The starting design was a nanobody that sat against a DUF4440 domain-containing protein from Tessaracoccus, mainly through its long CDR3 loop. Every structure and binding outcome described here came from prediction rather than experiment.

Target sequence: MDKASGQDVVRLEKELLTSPTRANAARLELLFHPEFTEVGRSGRLWSRKQIIAGLLSEDEWPKVATEDWNVQELSHKVVMVTYQARQGLRVSRHVSIWIRGKAGLQLRYHHATIVPDVALSR

Starting nanobody: QVQLVESGGGSVQAGGSLRLSCAASGSTGSLLLMGWFRQAPGKEREGVAALDVGDGSTYYADSVKGRFTVSLDNAKNTVYLQMNSLKPEDTALYYCAAAIDSPGNDSRYYRYSYWGQGTQVTVSA

Computed backbone of the complex, before any changes:
């Protein structure tokens, strides 16, 4: 996968973290693959409908910081991106699978896992 | 299904203190964050302070760090905002807000679904 295609996936993943996109139902419908599902940080399985409804928001404070981004093209049409997210003491690892189709890239799957927070032991 | 009721607003002179309260009722078992936002006339609403109900983490806007303290009384499902060293620029309508266990909040970051009606804080020079 060339560098421009990898940057497109990271840009799209970061876009999902922004207020304008999370408040825009039409944009969310475009970015989410029809068969999208997600496992959240709690281990619960969420449907596309549940995630889109849950993402629509007026406010997103405090902001999430992201780091340690990595992109891998698993095939011509399948791109995996991984990253770490931080919000206060909460740290989580994330993986997303993006599918390249006729209408562009769409998010097919997202999985989040809590990173155990040793700071809570203080 | 969560109701939020703010109290404790009022008028004080610069340098004074106020303590805001926000009592949560209803389906409170799903609360993740309780927080305070404020809106001055002609300005956008902004986050002030918040507390994670589960791990106790606190968050503050840069403009209030060191002056405001958010705390929680779990037995009463009530969050407090202690506001010290108040300045005229703190004058605003203060809203309590709550983020609950939801698909979006389980995914990446907190979205506030429940809001109180607001309590006015006025700080005179």

Residues are numbered sequentially along each chain, not by an antibody scheme. In CDR3, D106 hydrogen-bonded to target R41, S42 and W46, R108 formed a salt bridge with target E13, and P103 rested on target W46, Q50 and I51. From CDR2, D52 paired with target R90, while Y59 lay against target W61, P62, Q87 and G88.

The first mutant combined L to Y at position 32 with S to T at position 102, and computed binding stayed about level. Both new side chains only grazed the target. The nanobody shifted, gaining contacts with target R90 and losing some with W61. The starting design remained the baseline.

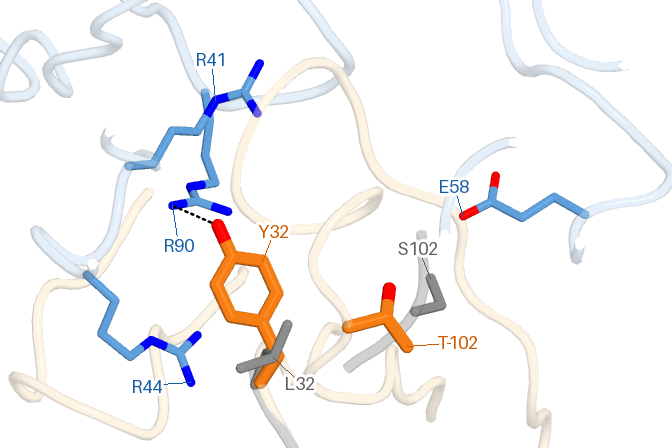
L to Y at position 32 and S to T at position 102 near target R41, E58 and R90, with the old binder overlaid on the new pose (old side chains gray, new orange, target blue). These views use one predicted model apiece and draw its polar contacts as dashes; the text counts only contacts that most of the models share.

Those two replacements, joined by G to S at position 29 and R to K at position 111, outperformed the baseline in silico. Binder R111 had hydrogen-bonded to the backbone of target G54 and L56; in a shifted pose, K111 formed a salt bridge with target E58. Since position 29 made no lasting contact, that charge pair was a plausible cause, though it was not tested alone. All four replacements were carried forward.

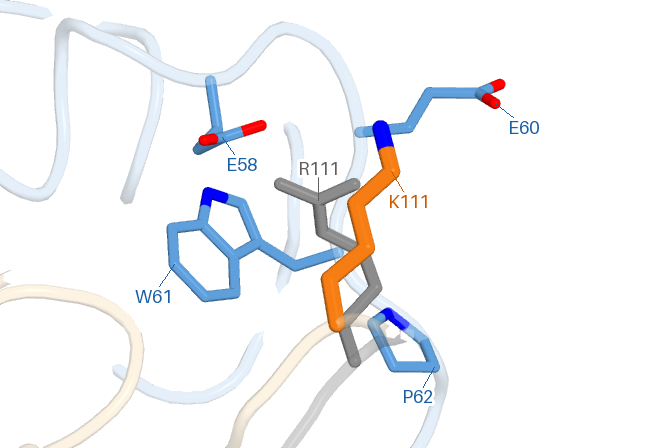
R to K at position 111 near target E58, E60 and W61, with the old binder overlaid on the new pose.

With G to S at position 104, computed binding went up. Glycine had only brushed target G54 and W61, whereas serine settled against G54 and hydrogen-bonded to target E58. A small polar side chain apparently made use of vacant space, and it joined the baseline.

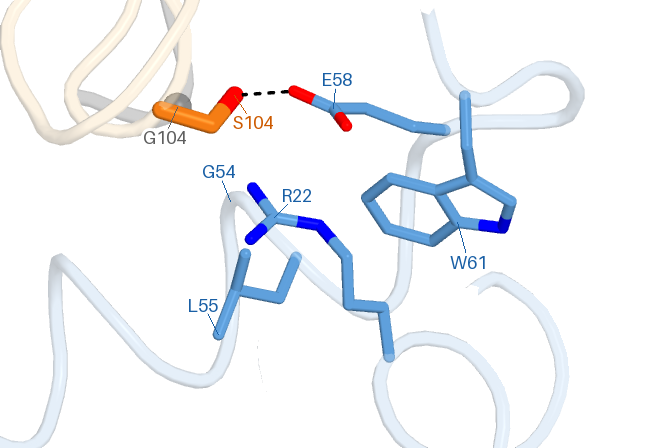
G to S at position 104 near target G54, L55, E58 and W61.

A mutant with D to L at position 101 and Y to L at position 109 was predicted to bind more tightly. Position 101 traded a salt bridge with target R44 for packing on the same residue, a reminder that arginine offers a hydrocarbon stem as well as a charge. Binder L109 lost tyrosine's hydrogen bond to target R22 but nestled among target L17, R22, W61 and V64. Neither leucine could be credited separately, and both entered the baseline.

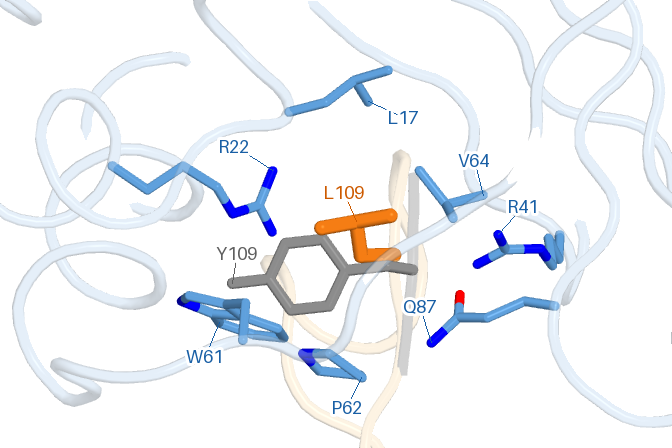
Y to L at position 109 among target L17, R22, W61 and V64.

T to L at position 102 was expected to hurt. Threonine had skimmed target W46, and leucine added only glancing contacts with target S57 and E58. The contacts did not explain the decline, and threonine stayed.

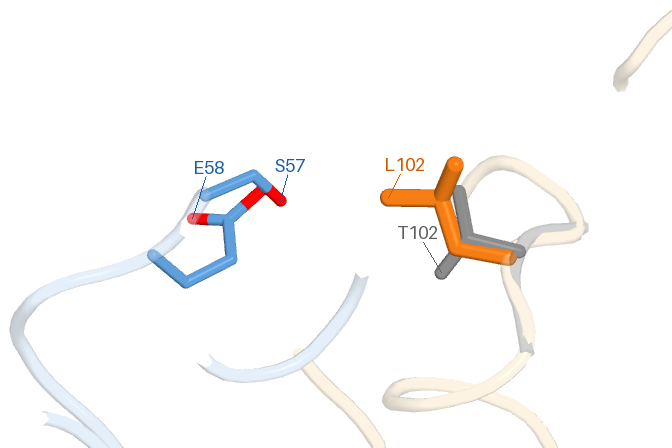
T to L at position 102 near target S57 and E58.

The next mutant carried L to I at position 101, S to N at position 104, D to E at position 106 and Y to N at position 110, and it underperformed badly in silico. The pose moved, with binder I101 leaving target R44, N104 leaving target G54, and N110 no longer lying against target R41 and R90. Binder E106 kept many of aspartate's hydrogen bonds. No single replacement could be blamed, and none was kept.

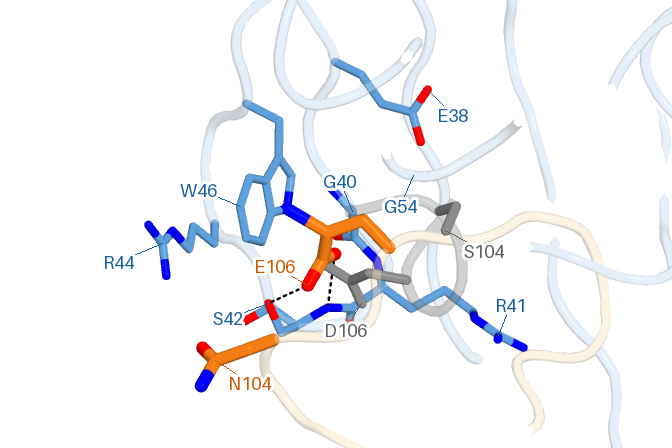
D to E at position 106 and S to N at position 104 near target R41, S42, W46 and G54.

Pairing Y to F at position 59 with N to Y at position 105 sent computed binding sharply down. In the baseline, Y59 lay against target L89, R90, I114 and D117, while N105 hardly met the target. The mutant could not be placed reliably, so there were no new contacts to interpret, and the baseline stood.

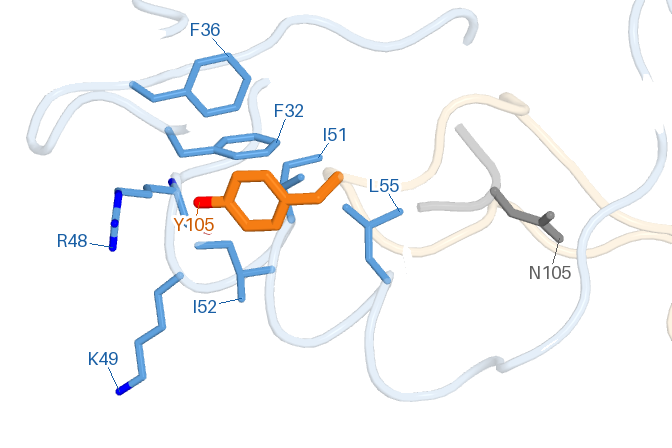
N to Y at position 105, overlaid on the earlier pose, with target F32, R48, I51 and I52.

With Y to A at position 59 and Y to K at position 110, the nanobody was predicted to bind far more weakly. Alanine retained only target L89 from the patch that tyrosine had covered. Lysine brought a positive charge close to target R41 and R90. Lost packing and repulsion may both have contributed, and the pair was dropped.

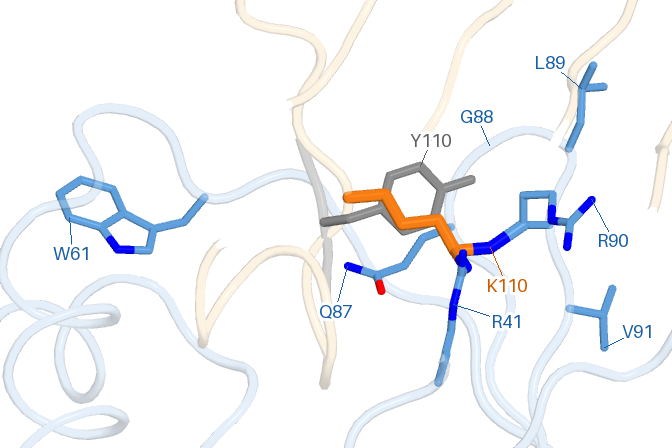
Y to K at position 110 near target R41, Q87 and R90.

Together, L to P at position 33, D to R at position 106, Y to G at position 110 and S to A at position 113 were expected to hurt severely. No trustworthy pose emerged. Reversing the charge beside target R41 and removing the ring that lay on target Q87 and R90 were plausible but unproven causes. The baseline was unchanged.

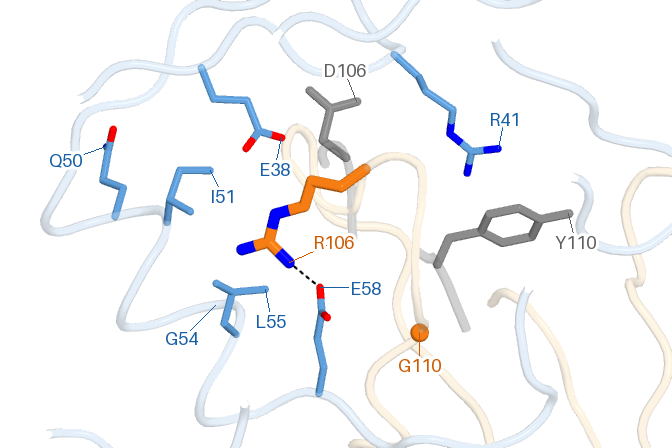
D to R at position 106 and Y to G at position 110, with target E38, R41, I51 and E58.

L to R at position 101 with T to I at position 102 underperformed by a wide margin in silico. Neither new side chain held a contact, so the packing on target R44 was gone. The pose also shifted, and binder K65 lost its salt bridge with target D117. Arginine may have been repelled by R44, but its effect was not separated from isoleucine's. Both were discarded.

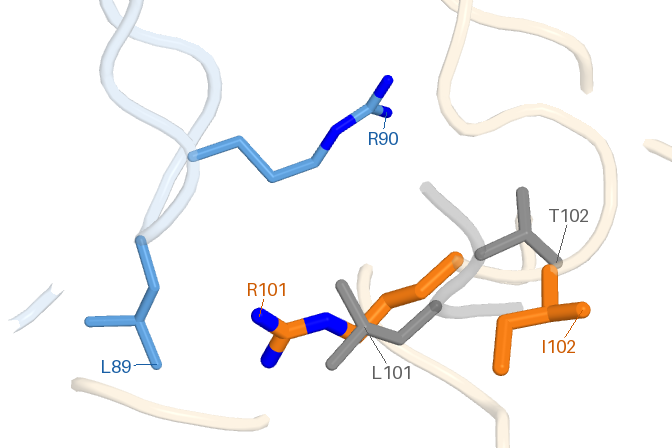
L to R at position 101 and T to I at position 102, with target L89 and R90 and the old binder overlaid on the new pose.

When N to Y at position 105 was tried alone, computed binding went down steeply. Asparagine had only light contact with target R41 and W61, yet tyrosine left no dependable pose, perhaps because the loop could not accommodate a bulky ring. This replacement could therefore account for the earlier loss alongside binder F59, whose own effect remained unknown. Asparagine stayed.

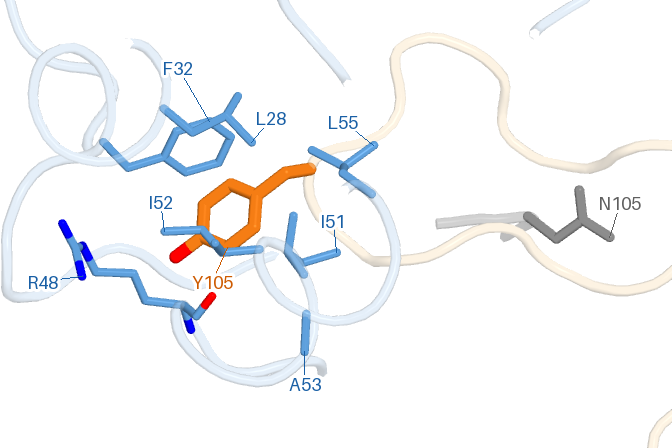
N to Y at position 105, overlaid on the earlier pose, with target L28, F32, I52 and L55.

A mutant bearing L to Q at position 33 and S to P at position 107 was predicted to bind much more weakly. Glutamine scarcely reached target R90, where leucine had rested. Binder S107 had hydrogen-bonded to target E38 and, through its backbone, to R41. Proline, which has neither a hydroxyl nor a backbone NH, merely sat against target E38 and G40. Either loss could have mattered, and neither replacement was retained.

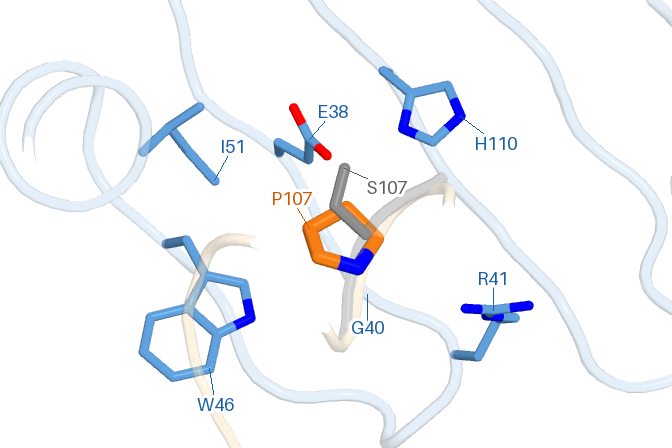
S to P at position 107 near target E38, G40 and R41.

Y to F at position 110 left computed binding essentially unchanged. Phenylalanine still lay on target Q87 and R90 and kept the hydrogen bond from its own backbone to Q87. The bond from tyrosine's hydroxyl was lost and thus seemed dispensable. The baseline kept tyrosine.

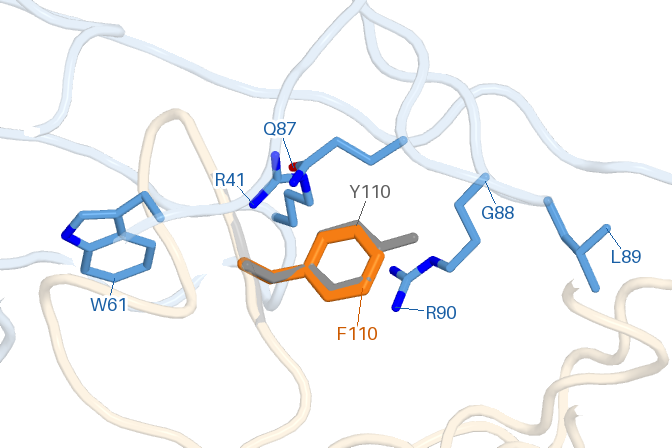
Y to F at position 110 near target R41, Q87 and R90.

D to N at position 106 was expected to hurt greatly. Although similar in size, asparagine lost aspartate's side-chain hydrogen bonds to the backbone of target R41 and S42. A carboxylate accepts hydrogen bonds on both oxygens, which probably suited this loop better than a neutral amide did. Aspartate remained.

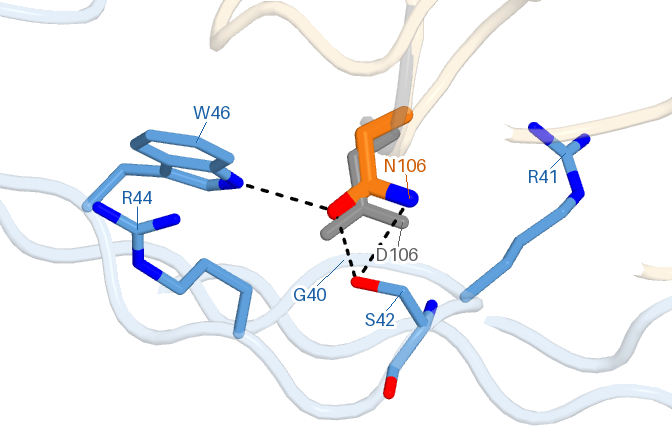
D to N at position 106 near target G40, R41, S42 and W46.

Another mutant combined Y to H at position 32, R to W at position 108, L to F at position 109 and Y to I at position 110, and it underperformed in silico. Binder W108 packed broadly, including on target L16, L17 and L55, but gave up arginine's salt bridge with target E13 and hydrogen bonds to S96 and H110. Binder F109 lost touch with target L17 and V64. The added bulk seemingly did not repay those losses, though the replacements were not separated, and all were set aside.

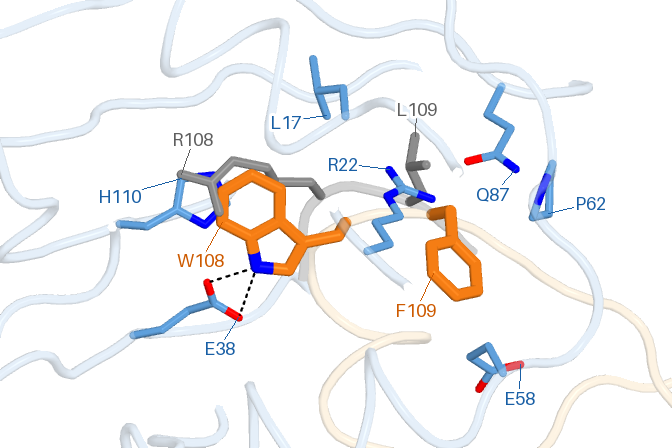
R to W at position 108 and L to F at position 109 near target L17, R22, E38 and H110.

The best design overall was the baseline carrying S29, Y32, L101, T102, S104, L109 and K111. It was predicted to bind far more tightly than the start, with a confidently modelled interface.

Final nanobody: QVQLVESGGGSVQAGGSLRLSCAASGSTSSLYLMGWFRQAPGKEREGVAALDVGDGSTYYADSVKGRFTVSLDNAKNTVYLQMNSLKPEDTALYYCAAAILTPSNDSRLYKYSYWGQGTQVTVSA

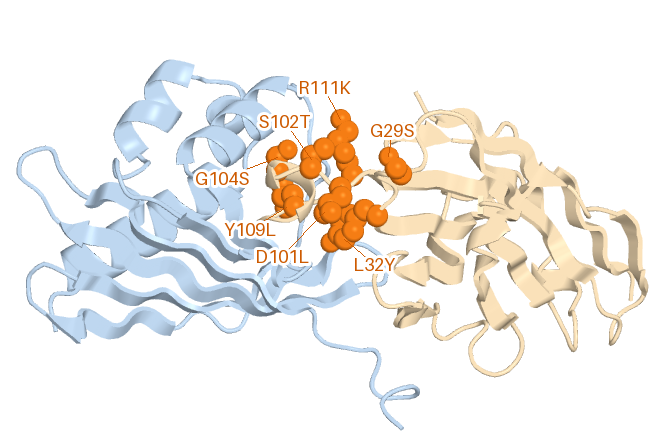
The whole final complex, with the target pale blue, the binder pale orange and side chains that differ from the start as orange spheres.

Against this target, the predictions favored a CDR3 with a precise polar core: aspartate at 106 for the target's R41 and S42 backbone, serine at 107 for target E38, and arginine at 108 for target E13 and H110. Around it they favored a small hydrogen-bonding serine at 104 and an aromatic ring at 110, either tyrosine or phenylalanine. Leucines at 101 and 109 and a lysine at 111 facing target E58 were supported only in combination with other replacements. Binder P103 covered target W46, while binder L33, D52 and Y59 surrounded target R90, and binder K65 paired with target D117.

The clearest things to avoid in the predictions were asparagine at 106, tyrosine at 105 and, less severely, leucine at 102. Combined mutants also cautioned against proline at 107, removing the ring at 59, and placing positive charge at 101 or 110 beside the target's arginines.